User: The target is a DUF4065 domain-containing protein from Capnocytophaga: MSYNVNQVANWLIEKANNADNGDSITNLKLQKLLYYMQGYYLAVFGKPLFEEDIEAWQYGPVVPKSYDKFSTYGKGVLMPTSEGVASFKEEEEELLNEVFEVYNDYSAVGLMHKTHNEPTWKETPIGKGNVISKEKMSKYFATKIDWNA
The starting antibody Fv is: VH: DVQLQESGPSLVKPSQTLSLTCSVTGDSVDGHVISWIRKFPGNRLEYMGFVSRSGGPFYNPSLKSRISITRDTSKNQYYLDLNSVTTEDTATYYCANLIGRYWGQGTLVTVSA VL: DIVLTQSPATLSVTPGNSVSLSCRASQSVKSLVHWYQQKSHESPRLLIKYAKESESGIPSRFSGSGSGTDFTLSINSVETEDFGMYFCQQPQLFFRTFGGGTKLEIK
Where do they meet?

Model: Mainly along the target's acidic helical stretch from Glu90 to Asp105, with further patches around Val44 and Trp147. Every structure and binding effect here is a computed estimate, not a measurement. HC and LC mark the antibody's heavy and light chains, each numbered sequentially; residues without either label belong to the target.

User: With LC proline 91 to serine, is binding tightened or loosened?

Model: Tightened, the prediction suggests. Either residue only grazes Glu98, but the backbones of HC Ile99 and LC Phe94 gain hydrogen bonds to Glu94 and Glu98 respectively, while HC Phe58 leaves Ala142. Removing the rigid proline may let the loops settle. This becomes the incumbent, the best design so far, on which the next step builds.

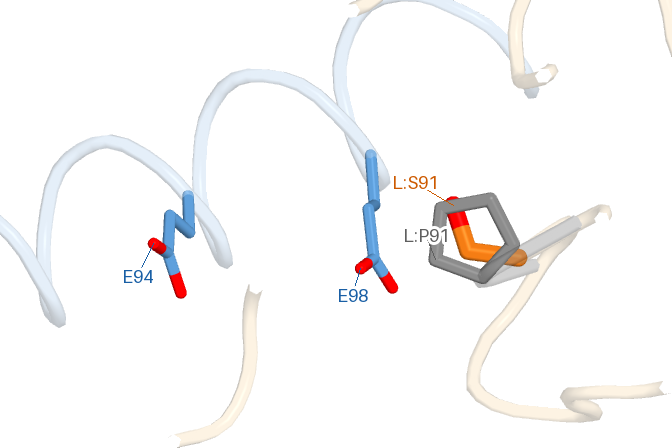
LC proline 91 to serine near Glu94 and Glu98, with the old side chain gray, the new one orange and target residues blue. Throughout, dashed lines are the polar contacts of just the one model drawn; a bond that most other predictions lack is treated as absent in the text.

User: Would you expect LC lysine 30 to arginine, plus LC phenylalanine 95 to glutamine, to help?

Model: Yes, they are predicted to help, and both stay. Arginine keeps the salt bridge to Asp105. Glutamine still rests against Trp147 and adds a hydrogen bond to its backbone, while HC Phe58 and LC Asp1 also gain contacts with that tryptophan. This step cannot divide the credit between the swaps.

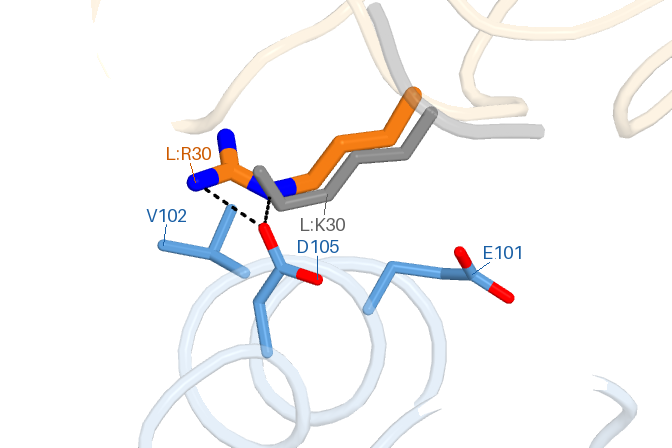
LC lysine 30 to arginine, with Glu101, Val102 and Asp105.

User: Is LC threonine 97 to arginine bad news for binding?

Model: Yes, predicted binding suffers, so threonine stays. It lies against Trp147, whereas arginine finds no lasting partner, and LC Asp1 also loses its hold on Trp147. The long, charged side chain probably fits poorly beside that ring.

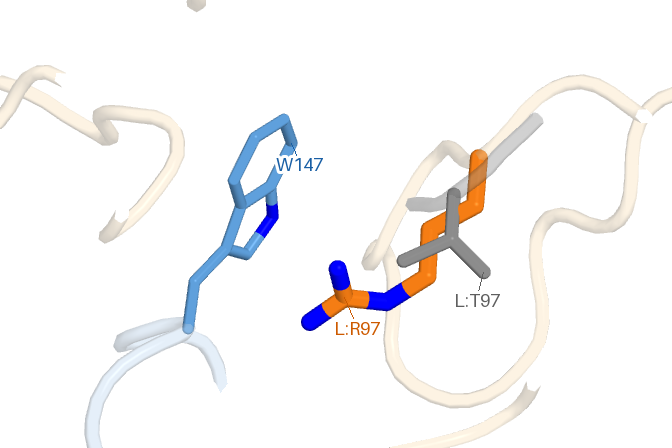
LC threonine 97 to arginine, with Trp147.

User: Does LC glutamine 92 to tyrosine improve complementarity?

Model: No, modelled binding worsens, and the incumbent stands. Tyrosine settles against Val102, which glutamine only brushes, and LC Phe94 reaches Val99. However, LC Arg30 loses its packing with Val102, HC Phe58 with Asp146, and LC Asp1 with Trp147. The added bulk may disturb more than it contributes.

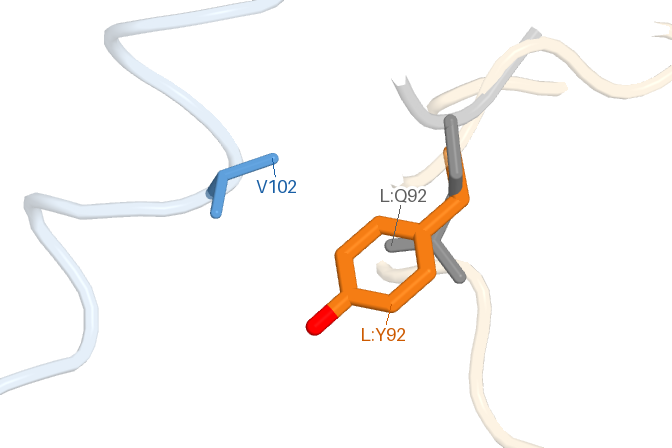
LC glutamine 92 to tyrosine, with Val102.

User: Any binding penalty from HC isoleucine 99 to phenylalanine?

Model: None; it's a predicted bonus, and it carries forward. Isoleucine leans only on Glu94, while phenylalanine also reaches Glu91, Leu95 and Glu98. Its broad ring plausibly covers the leucine and the nonpolar stems of glutamates on successive helical turns. Even an acidic surface can offer hydrophobic packing.

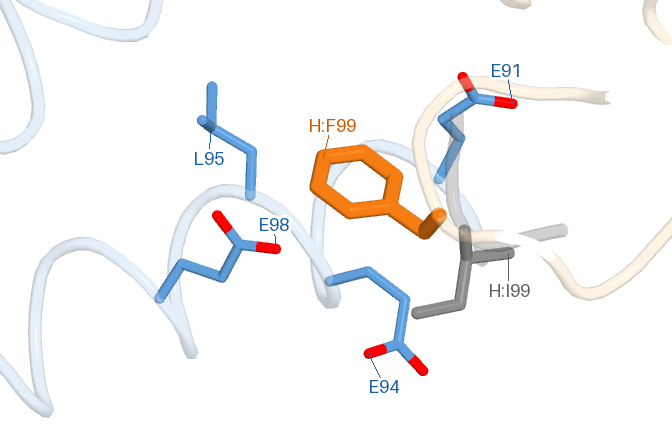
HC isoleucine 99 to phenylalanine, with Glu91, Glu94, Leu95 and Glu98.

User: With HC phenylalanine 99 to alanine, is binding tightened or loosened?

Model: Loosened, by the look of the prediction, so phenylalanine remains. Alanine touches Glu90 and Glu94 but gives up Glu91, Leu95 and Glu98. Salt bridges from HC Arg101 and LC Lys49 to Glu94 vanish too, as does HC Tyr102's hydrogen bond to Glu90. The ring may therefore also help position nearby polar contacts.

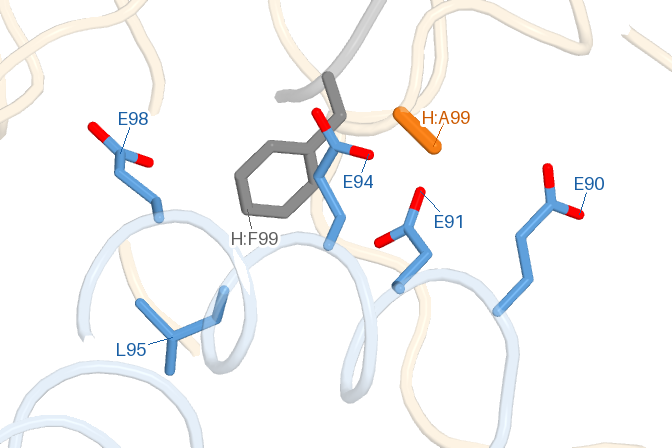
HC phenylalanine 99 to alanine, with Glu90, Glu91, Glu94, Leu95 and Glu98.

User: Would you expect LC arginine 30 to methionine to help engagement?

Model: No, it is expected to hinder it, and arginine is kept. Methionine still meets Val102 but loses Glu101 and the salt bridge to Asp105. Length without positive charge seems insufficient at this acidic spot.

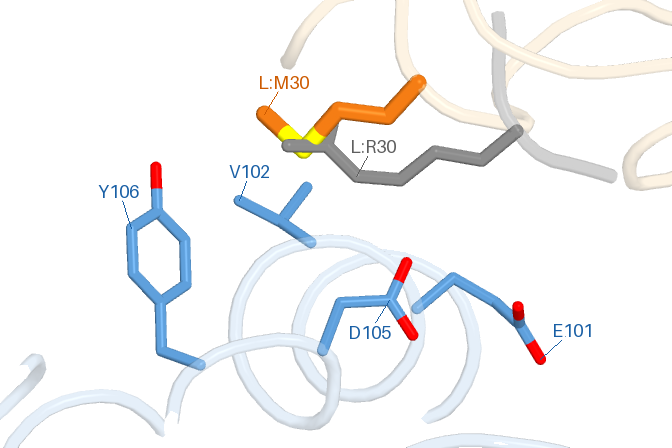
LC arginine 30 to methionine, with Glu101, Val102, Asp105 and Tyr106.

User: Is HC glycine 31 to phenylalanine, together with LC serine 91 to proline, bad news?

Model: Yes, computed binding suffers, and neither is adopted. Where glycine skims Phe45 and Glu91, phenylalanine lies against Lys47 and Lys89. Proline, lacking a hydroxyl, gives up the hydrogen bond that LC Ser91 now makes to Glu98. That loss fits the earlier preference for serine, though the phenylalanine could share the blame.

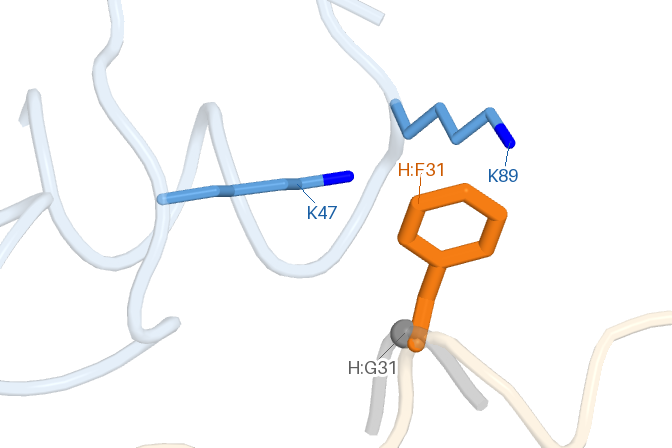
HC glycine 31 to phenylalanine, with Lys47 and Lys89.

User: Does HC phenylalanine 99 to methionine, with LC serine 31 to histidine, improve complementarity?

Model: No, predicted binding worsens, so the incumbent holds. Histidine adds hydrogen bonds to Asp20 and Glu101, but methionine contacts only Glu94, which loses a salt bridge from LC Lys49 and a hydrogen bond from LC Tyr50. Losing the ring may outweigh the gains, although neither swap is tested alone.

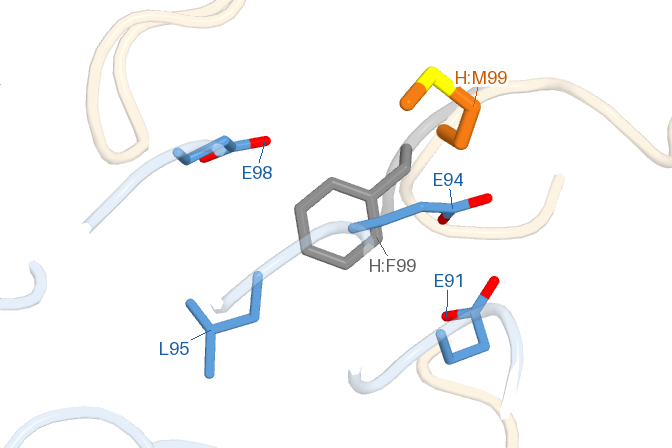
HC phenylalanine 99 to methionine, with Glu91, Glu94, Leu95 and Glu98.

User: Any penalty from HC tyrosine 102 to glutamate?

Model: Yes, a predicted penalty, and tyrosine stays. It both rests on Glu90 and hydrogen-bonds to it, whereas glutamate makes no stable target contact, presumably because the negative charges repel. LC Arg30 also loses its packing against Asp105.

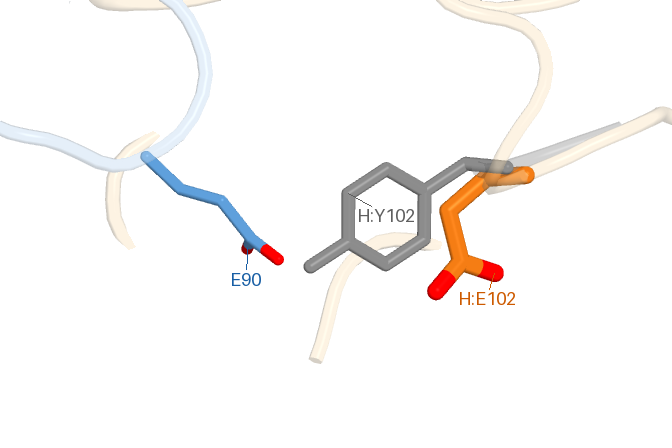
HC tyrosine 102 to glutamate, with Glu90.

User: With HC glycine 31 to serine, is binding tightened or loosened?

Model: Seemingly neither, as modelled, so glycine remains. Both residues sit at the fringe of Phase45-free solvent and target, only skimming Phe45 and Glu91. Neighbouring HC His32 loses its hydrogen bond to Glu91 at no evident cost.

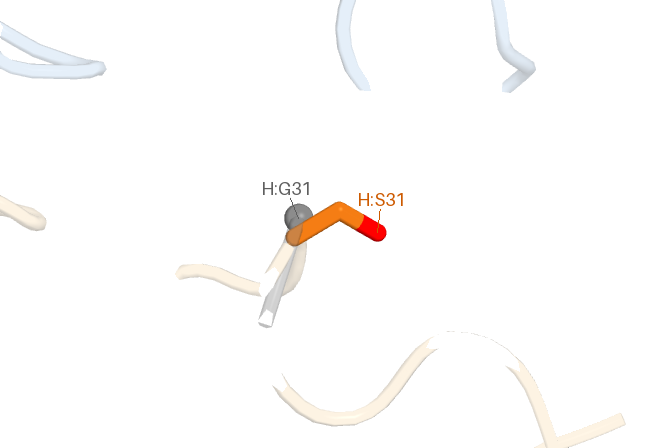
HC glycine 31 to serine, with no target residue close enough to draw.

User: Would you expect HC arginine 53 to phenylalanine, plus HC phenylalanine 58 to glycine, to help?

Model: No, predicted engagement seems unaffected, and the incumbent is retained. HC Phe53 preserves the contact with Phe45 and the backbone hydrogen bond to Val44, which needs no particular side chain. Glycine largely withdraws from Ile145, Asp146 and Trp147. The ring at HC 58 may be dispensable, unless the swaps offset each other.

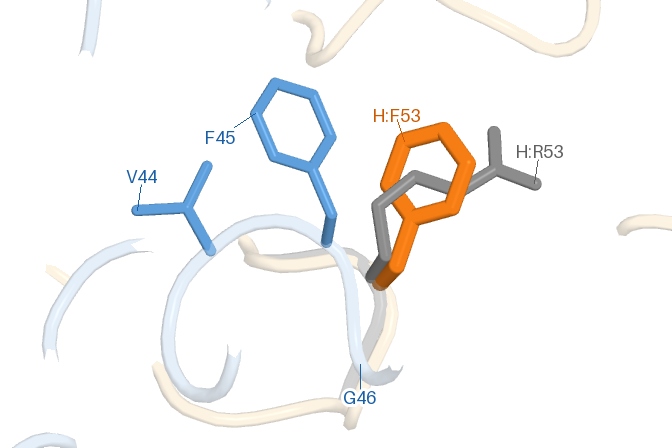
HC arginine 53 to phenylalanine, with Val44, Phe45 and Gly46.

User: Is HC phenylalanine 58 to asparagine bad news?

Model: No, good news: predicted binding rises, giving a new incumbent. Asparagine stays against Trp147 and trades packing with Ile145 and Asp146 for a hydrogen bond to Ile145's backbone. The backbone of HC Tyr59 also bonds to Asn148, though LC Leu93 leaves Tyr40. A small amide seems to suit this exposed backbone better than a ring.

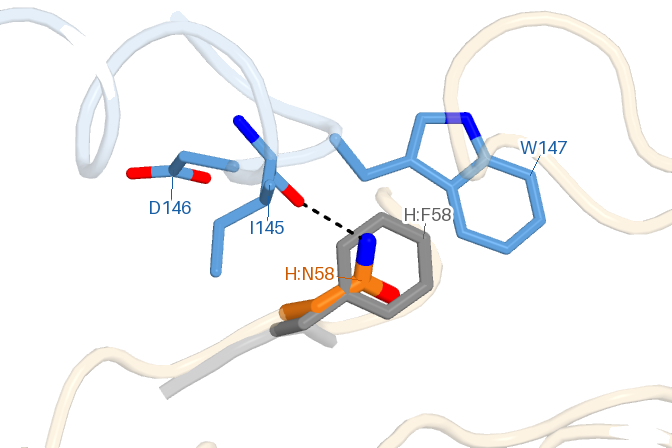
HC phenylalanine 58 to asparagine, with Ile145, Asp146 and Trp147.

User: Does LC arginine 96 to tyrosine improve complementarity?

Model: No, computed binding is about unchanged, so arginine stays. Its salt bridge to Glu98 disappears, and tyrosine only grazes Glu98 and Trp147. The contacts do not explain why this costs so little.

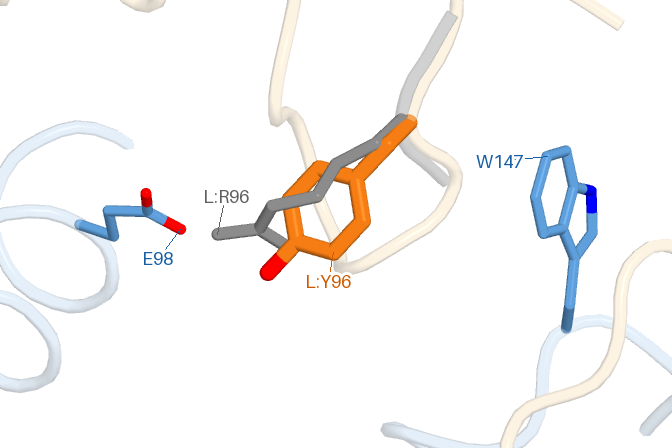
LC arginine 96 to tyrosine, with Glu98 and Trp147.

User: Any penalty from LC arginine 30 to lysine?

Model: Yes, a modelled penalty, and the swap is dropped. Arginine spans Glu101, Val102 and Asp105, forming a salt bridge with the aspartate. Lysine here only hydrogen-bonds to Val102's backbone, and LC Ser31 loses its backbone bond to Glu101. Lysine does bridge to Asp105 in the starting design, so arginine's advantage may depend on its surroundings.

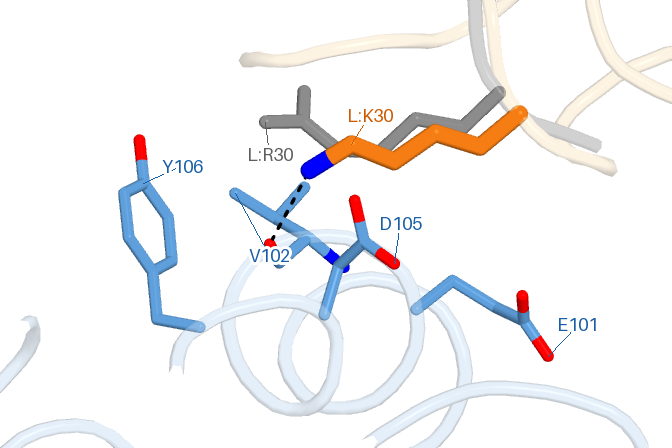
LC arginine 30 to lysine, with Glu101, Val102, Asp105 and Tyr106.

User: Which design comes out best overall?

Model: The incumbent that gains HC Asn58: VH: DVQLQESGPSLVKPSQTLSLTCSVTGDSVDGHVISWIRKFPGNRLEYMGFVSRSGGPNYNPSLKSRISITRDTSKNQYYLDLNSVTTEDTATYYCANLFGRYWGQGTLVTVSA VL: DIVLTQSPATLSVTPGNSVSLSCRASQSVRSLVHWYQQKSHESPRLLIKYAKESESGIPSRFSGSGSGTDFTLSINSVETEDFGMYFCQQSQLFQRTFGGGTKLEIK
It also carries HC Phe99, LC Arg30, LC Ser91 and LC Gln95. It is predicted to bind far better than the start, with a confidently modelled interface.

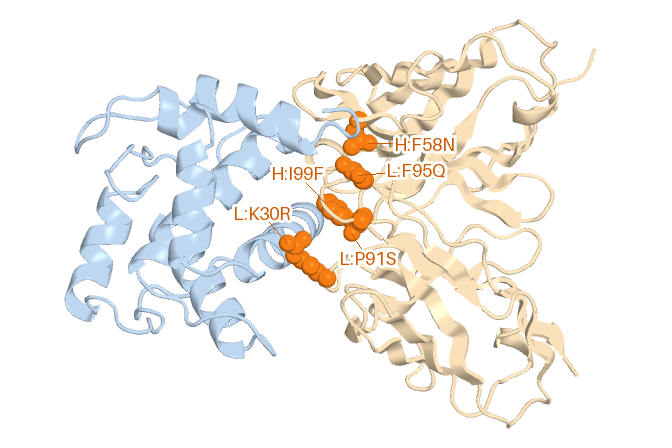
The final complex, with the target pale blue, the binder pale orange and side chains that differ from the start as orange spheres.

User: What does this target want from a binder?

Model: Along the acidic helix, the predictions favor an aromatic ring at HC 99, surrounded by positive charges and hydrogen-bond donors: LC Arg30 at Asp105, LC Ser91 at Glu98 and HC Tyr102 at Glu90. HC Arg101 and LC Lys49 add salt bridges, though no step tests them directly, and the bridge from LC Arg96 appears replaceable. Around Trp147, the predictions favor modest, uncharged polar side chains: HC Asn58, LC Thr97 and possibly LC Gln95.

They argue against nonaromatic replacements at HC 99, negative charge at HC 102, lysine or methionine at LC 30, proline at LC 91, and extra bulk at LC 92 or LC 97. A new contact seems worthwhile mainly when the important ones around it survive.